# Side-chain swaps in a minibinder against a Dyadobacter OmpA family protein

The target is an OmpA family protein from Dyadobacter, possibly a single domain of it. Its site combines helices and loops, with a tyrosine amid many polar and charged residues.

Target sequence: MDKQAQELKQAIPDATVERVGEGINLTFNSGLLFKLNSSELSEGAKTELKKVGGILSKYDDTQILLEGHTDDTGSDDYNMKLSERRAESVSKYLESQNIPSARLRTKWYGESQPKFANDSEVNREKNRRVELAIFANDTMKKDAEKGEIR

Starting binder, 73 residues: MNEFEKKMEEFLKKTEGQEMDEDKYFFIMNALENYLENYIREEKDLSEEEIEELRKLFKEVNEKMEERLKKSQ

Structure prediction before any mutation:
């Protein structure tokens, strides 16, 4: 996991890469991932996610959880839908980069899981994000054998 | 009334009575949010308080559009 985290940091300098327990967490600001009028990925985002896809293919004994988040600008319902569409766009792009769908899970939280208080533009920008949590398959296989993961 | 507020009021008036489904609702609100974010970025002299007021206005517009969506369903 340390070597994978190092490669991710080198490949995607604009994203935050952190070790979290036995896993890796990538944080992409939504402004870097998406542009005007949609949950469609920007060309820069596709370039960075292609690099991530290559590393995920190299270290292929992992599961990936994609989590969409917003700031508090819109309504709860709008923000839930926005975060869903954004997480799904990232997931679909990674699938197109030959990552098996069985390795990918999506969740979305709208504005309900802020990292920072929504009290400044800097903090709102940090809350507008997609997170990728990368975990070893041995943990996921053990949990699935117990019937804890669907 | 600032330019953003005027634009939002004009938008709500022009779109009154239009049929609304979830895809149209989301497309419209996403476009308005992008307009908001570009406005904030381009207006370099806005205070944090002024930005908070713009975000509050966007949220109010969003809630009105949600009411229209619910009435169309």
């Amino acid at each position: 996991m340390d070597k994978q985290a190092q490669e991710l940091k080198q490949a995607i300098p604009d994203a935050t890469v952190e070790r979290v327990g036995e896993g890796i967490n990538l944080t992409f600001n939504s402004g870097l991932l998406f542009k005007l009028n949609s949950s469609e990925l920007s060309e820069g985002a596709k370039t960075e996610l292609k690099k991530v896809g290559g590393i995920l293919s190299k270290y292929d004994d992992t599961q990936i959880l994609l989590e969409g988040h917003t700031d508090d600008t819109g309504s709860d319902d709008y923000n839930m839908k926005l975060s869903e569409r954004r997480a799904e766009s990232v997931s679909k792009y990674l699938e197109s980069q030959n990552i098996p769908s069985a390795r990918l899970r999506t969740k979305w939280y709208g504005e309900s899981q802020p990292k920072f208080a929504n009290d400044s533009e800097v903090n709102r920008e940090k809350n507008r994000r997609v997170e990728l949590a990368i975990f070893a398959n041995d943990t996921m296989k053990k949990d699935a054998e117990k019937g804890e993961i669907r | 009334m600032n330019e953003f507020e005027k634009k939002m009021e004009e938008f709500l008036k022009k779109t009154e009575g239009q049929e609304m489904d979830e895809d149209k609702y989301f497309f419209i609100m996403n476009a308005l949010e992008n307009y908001l974010e570009n406005y904030i970025r381009e207006e370099k002299d806005l205070s944090e308080e002024e930005i908070e007021e713009l975000r509050k206005l966007f949220k109010e517009v969003n809630e009105k559009m949600e009411e229209r969506l619910k009435k169309s369903q």

At the start, the binder's second helix gathers around target Y78, while its third follows the target's D71 to S75 loop and reaches target E121 and R124. Every structure here, and every gain, loss or tie, is computed rather than measured.

## N30H/E48I/E66I

Before N30H/E48I/E66I goes on an order sheet, is it predicted to hurt binding? Yes, badly, and the starting design remains the running best.

Binder N30, E48 and E66 hydrogen-bond to target Y78, the E121 backbone and S75, respectively. Isoleucine side chains cannot make such bonds, which may outweigh removing two acids from acidic surroundings. The mutant has no reliable placement in which to check this.

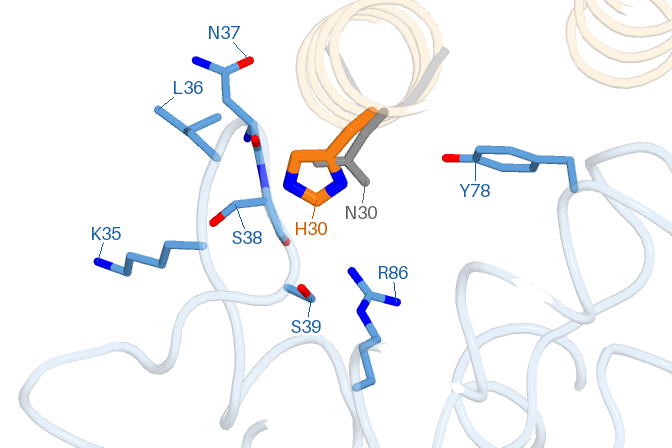
N30H overlaid on the earlier pose near target N37 and Y78, with the old side chain gray, the new one orange and target residues blue. Dashes in these pictures mark polar contacts in a single prediction; the description keeps to bonds found in a majority of the models.

## Q18M/N34S/N62S

Does Q18M/N34S/N62S make this a better binder? No, it is predicted to be about the same, so the swaps are not kept.

Binder position 18 has no lasting target contact, and position 34 trades target L36 for N37. Binder S62 keeps the bond to the target's S75 backbone and adds one to its side chain, but leaves target Y78. These changes, and new hydrogen bonds from binder Y25 and N30, bring no evident net benefit.

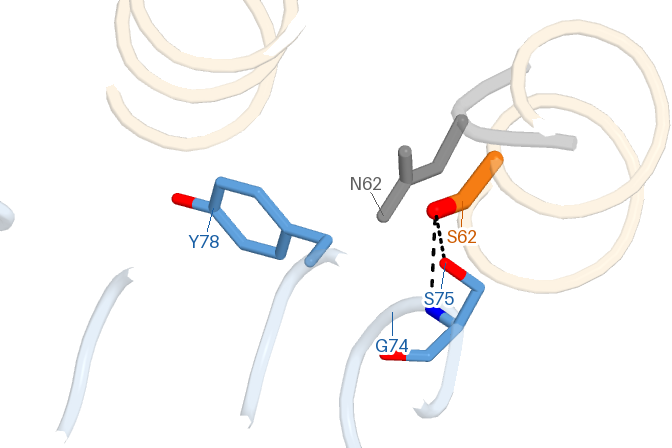
N62S beside target G74, S75 and Y78.

## F27Y/E52Q/R55E

Does F27Y/E52Q/R55E cost us anything? Yes, a great deal of predicted binding is lost.

In the running best, binder E52 forms a salt bridge with target R124, binder R55 pairs with target D71 and E121, and binder F27 makes no steady contact. The mutant's position is uncertain, but neutralizing one paired charge and reversing the other plausibly breaks this network.

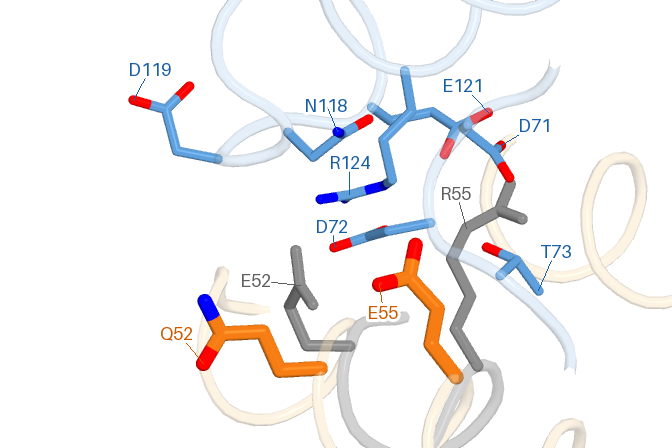
R55E and E52Q near target D71, E121 and R124.

## E33H/N34S/I51V

Would you expect E33H/N34S/I51V to help the binder engage the target? Yes, it is predicted to help, and it becomes the running best.

Binder H33 keeps the hydrogen bond to target Y78, touches target N37 and removes a negative charge near target D71. The smaller binder S34 and V51 only graze the target, while binder N30 gains a bond to the target's N37 backbone and binder E48 pairs with target R124. Reduced repulsion is a reasonable explanation, though no swap is tested alone.

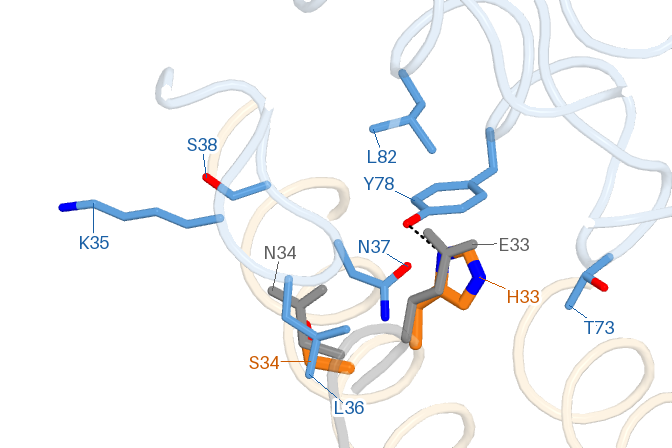
E33H and N34S near target L36, N37 and Y78.

## M29W/E48Q/N62F

By your estimate, does M29W/E48Q/N62F improve, impair or maintain binding? The prediction is severe impairment, with no dependable complex.

Binder M29 rests against target Y78, and binder N62 hydrogen-bonds to target S75. Large rings may crowd both spots, while E48Q removes the charge that pairs with target R124.

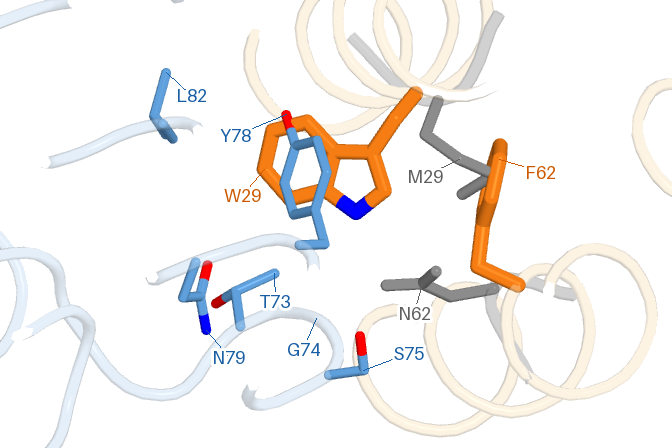
M29W and N62F overlaid on the earlier pose near target S75 and Y78.

## F26D/E37K/R55D

Does the binder bind better with F26D/E37K/R55D? No, it is modelled as far worse and cannot be placed with confidence.

Binder F26 lies against target Y78, K81, L82 and R85, a surface that a short, charged aspartate would cover poorly. R55D also puts an acid where arginine pairs with target D72. Either could mask any benefit of E37K near target D71.

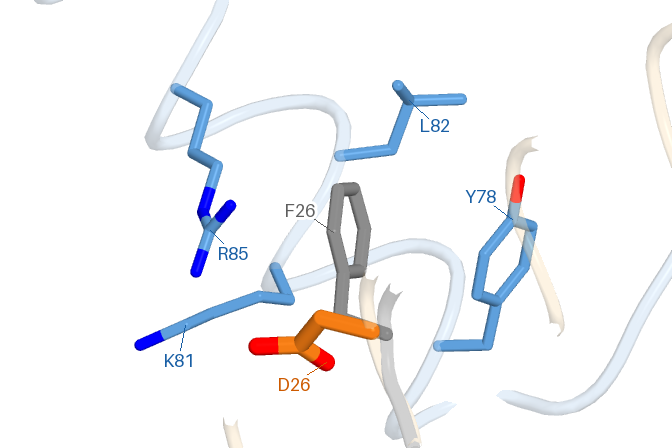
F26D overlaid on the earlier pose among target Y78, K81, L82 and R85.

## Y25F/H33E/E66V

Before we order Y25F/H33E/E66V, does it hurt binding? Yes, predicted binding suffers greatly, and no clear bound arrangement emerges.

Binder Y25 only brushes the target in the running best. H33E restores the acid that earlier lay near target D71, and E66V removes a hydrogen-bond partner of target S75. Both are plausible costs, but they cannot be separated.

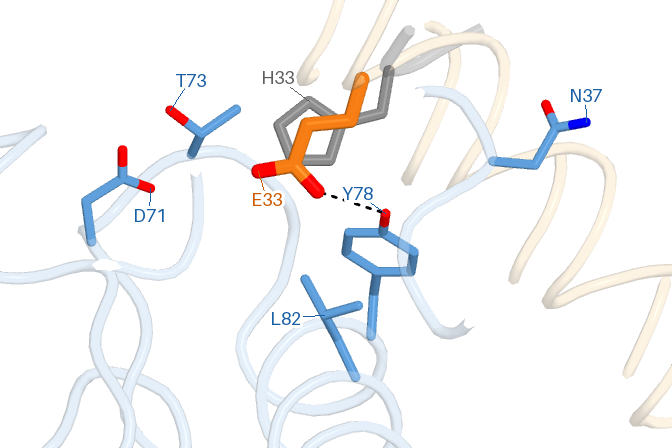
H33E near target N37, D71 and Y78.

## V51Y/E52Y/E66L

Does V51Y/E52Y/E66L make a better binder? No, a much worse one by prediction, with its docking unresolved.

The swaps remove the acid that pairs with target R124 and the one that bonds to target S75. Binder V51 just reaches target E121 and R124, and a tyrosine may be too large for that gap.

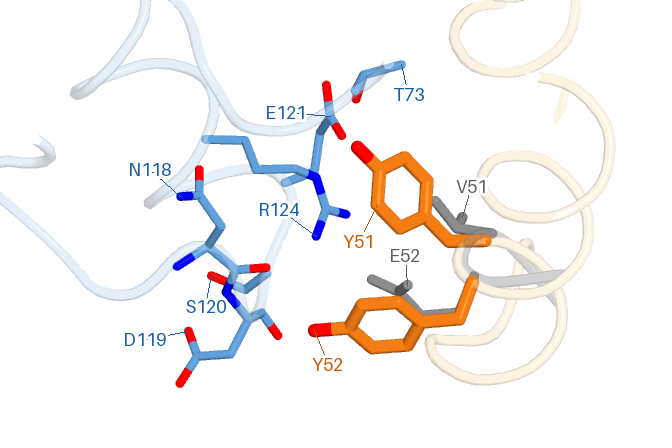
V51Y and E52Y overlaid on the earlier pose near target E121 and R124.

## F26Y/S34T/E37L

Is there a cost to F26Y/S34T/E37L? Yes, predicted binding falls.

Binder Y26 keeps most of phenylalanine's neighbors but loses target L82. Binder T34 gains a bond to the target's L36 backbone, and binder L37 trades target N37 for R128 while shedding a charge near target D71. The lost hydrophobic contact may outweigh these gains, though the contacts do not settle it.

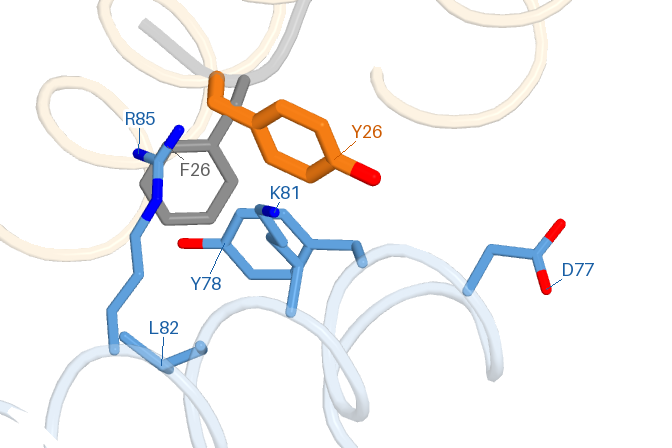
F26Y among target Y78, K81, L82 and R85.

## F26G/E37D/E48Y

Would you expect F26G/E37D/E48Y to help engagement? No, it is expected to hinder it greatly, and the model finds no trustworthy fit.

Glycine strips away the ring that covers the target's Y78 to R85 patch, and it tends to destabilize helices. E48Y gives up the salt bridge to target R124, while E37D keeps the negative charge at a position near target D71.

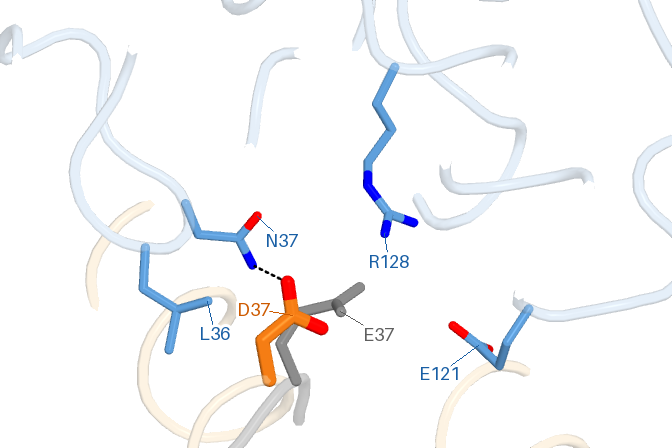
E37D near target L36, N37 and R128.

## R41Q/V51A/R55Y

Is R41Q/V51A/R55Y likely to improve, impair or maintain binding? It is predicted to impair it sharply.

Binder Y55 still lies against target T73 and R124, but lacks arginine's salt bridge to target D72 and hydrogen bond to T73. Binder Q41 scarcely reaches target L36, and binder A51 falls out of contact. New hydrogen bonds from binder H33 and E48 apparently fail to compensate.

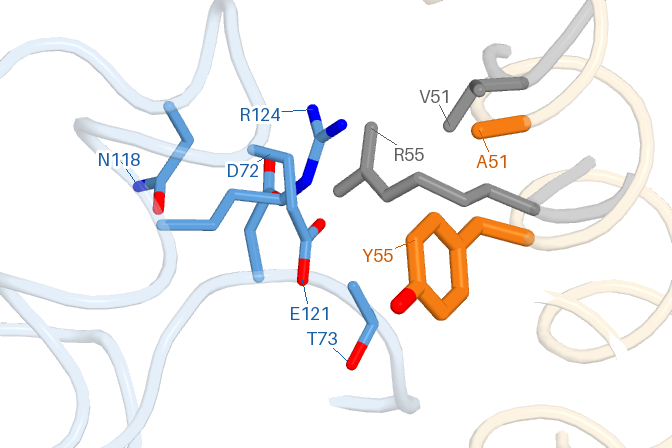
R55Y and V51A near target D72, T73 and R124.

## H33V/R55H/N62Y

Is binding better with H33V/R55H/N62Y? No, it is computed to be worse.

Binder V33 touches target Y78 but cannot hydrogen-bond to it. Binder H55 bonds to target E121 and R124 but loses the D72 salt bridge, and binder Y62 exchanges the bonds to target S75 for one to the G74 backbone. The new polar contacts seem to be poorer substitutes.

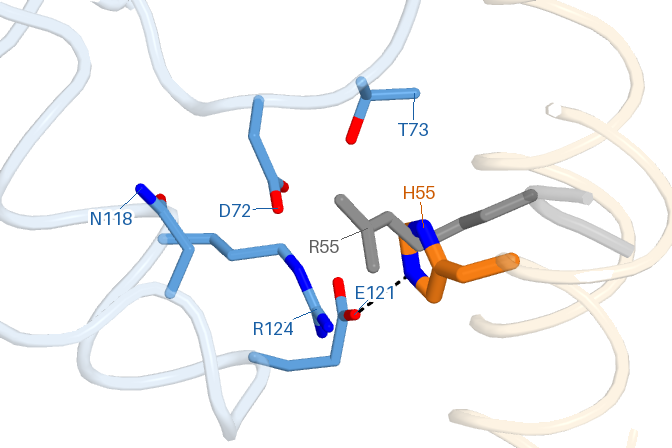
R55H near target D72, T73, E121 and R124.

## V51Y/R55V/E66A

Before V51Y/R55V/E66A joins the order sheet, does it harm binding? Yes, the predicted harm is large, and the binder's placement is unreliable.

Valine and alanine cannot reproduce the polar contacts of binder R55 with target D72 and T73, or of binder E66 with target S75. That probably loosens the hold on this loop, and binder Y51 may add crowding.

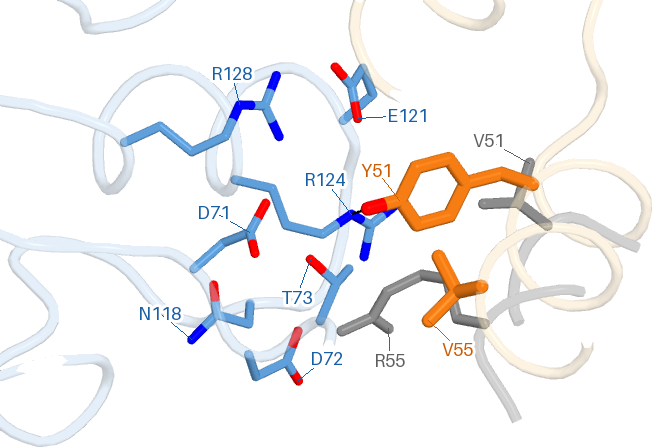
R55V and V51Y near target D72, T73, E121 and R124.

## S34N/N38F/F58Y

Does S34N/N38F/F58Y give us a better binder? No, the prediction is a far worse one, without a convincing complex.

Binder S34 and N38 only skim target L36, while binder F58 sits against target T73 and G74. An added hydroxyl at binder position 58 or a ring at 38 might fit poorly, but the contacts do not explain so large a loss.

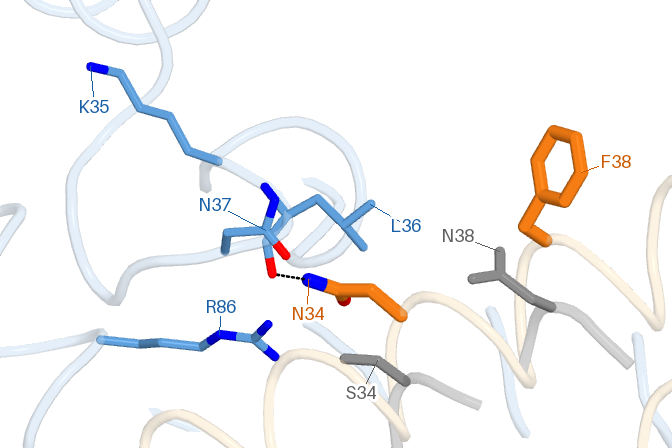
S34N and N38F near target L36 and N37.

## E49K/K59S/N62S

Does E49K/K59S/N62S cost us any binding? No, it gains predicted binding and becomes the running best.

Binder S59 hydrogen-bonds to the backbone of target G74, where lysine bonded to that of D72. Binder S62 preserves the bonds to target S75 and nestles against G74, while binder K49 makes no steady contact. Small polar side chains may suit this loop, even as binder E48 and R55 lose salt bridges. N62S also appears in an earlier tie, so it cannot simply take the credit.

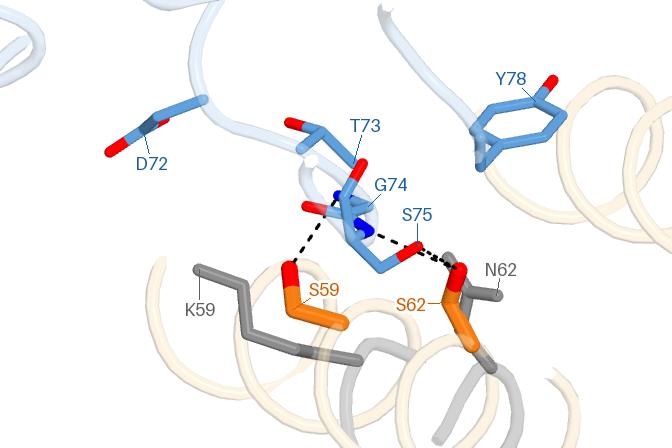
N62S and K59S along target D72, G74 and S75.

## Y25F/E52D/K64I

Would you expect Y25F/E52D/K64I to aid engagement? Yes, the model says it should, and all three swaps are kept.

Binder F25 stays against target Y78 but loses the bond to target S75. Binder D52 retains the salt bridge to target R124, and binder position 64 remains out of contact. The contacts offer no clear reason for the gain. Y25F is tolerated here, which casts more suspicion on its earlier companions, H33E and E66V.

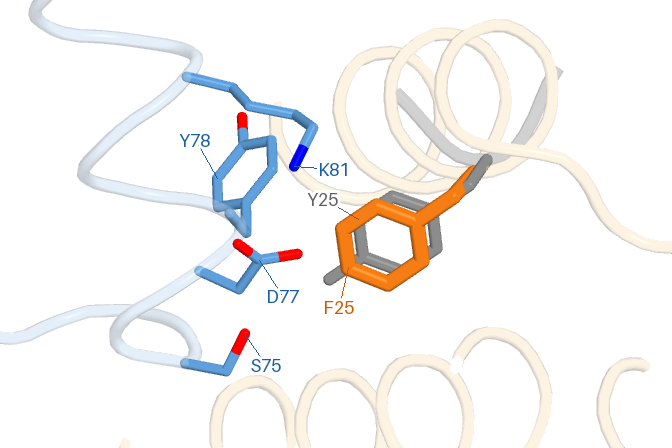
Y25F near target S75 and Y78.

## The design with Y25F/E33H/N34S/E49K/I51V/E52D/K59S/N62S/K64I

This last mutant is the overall best. It is predicted to bind far better than the start, with a confidently modelled interface.

Final sequence: MNEFEKKMEEFLKKTEGQEMDEDKFFFIMNALHSYLENYIREEKDLSEKEVDELRKLFSEVSEIMEERLKKSQ

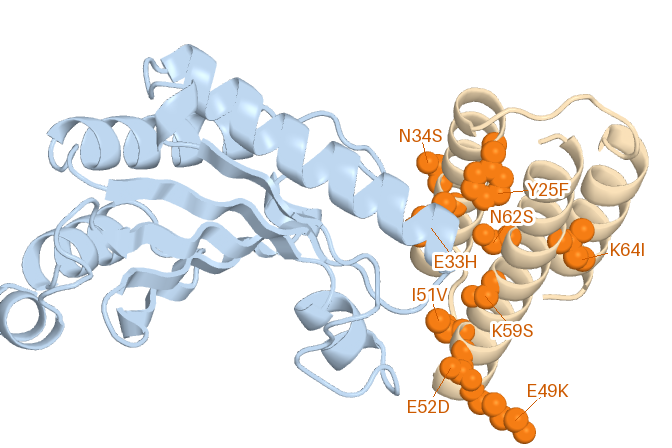
The whole final complex, with the target pale blue, the binder pale orange and side chains that differ from the start as orange spheres.

## What this target wants from a binder

Because the swaps come in groups, preferences at single positions are inferences. Around target Y78, the predictions favor hydrophobic binder residues F25, F26 and M29, with hydrogen bonds from binder N30 and H33. Along the target's D71 to S75 loop, they favor arginine at binder position 55, phenylalanine at 58, serines at 59 and 62, and glutamate at 66. An acid at binder position 52 pairs with target R124.

Every mutant that replaces binder F26, R55 or E66 fares worse, even though E66 lies near the target's acidic D77. The predictions also disfavor an acid at binder position 33, close to target D71, and bulky rings at binder positions 51 and 62.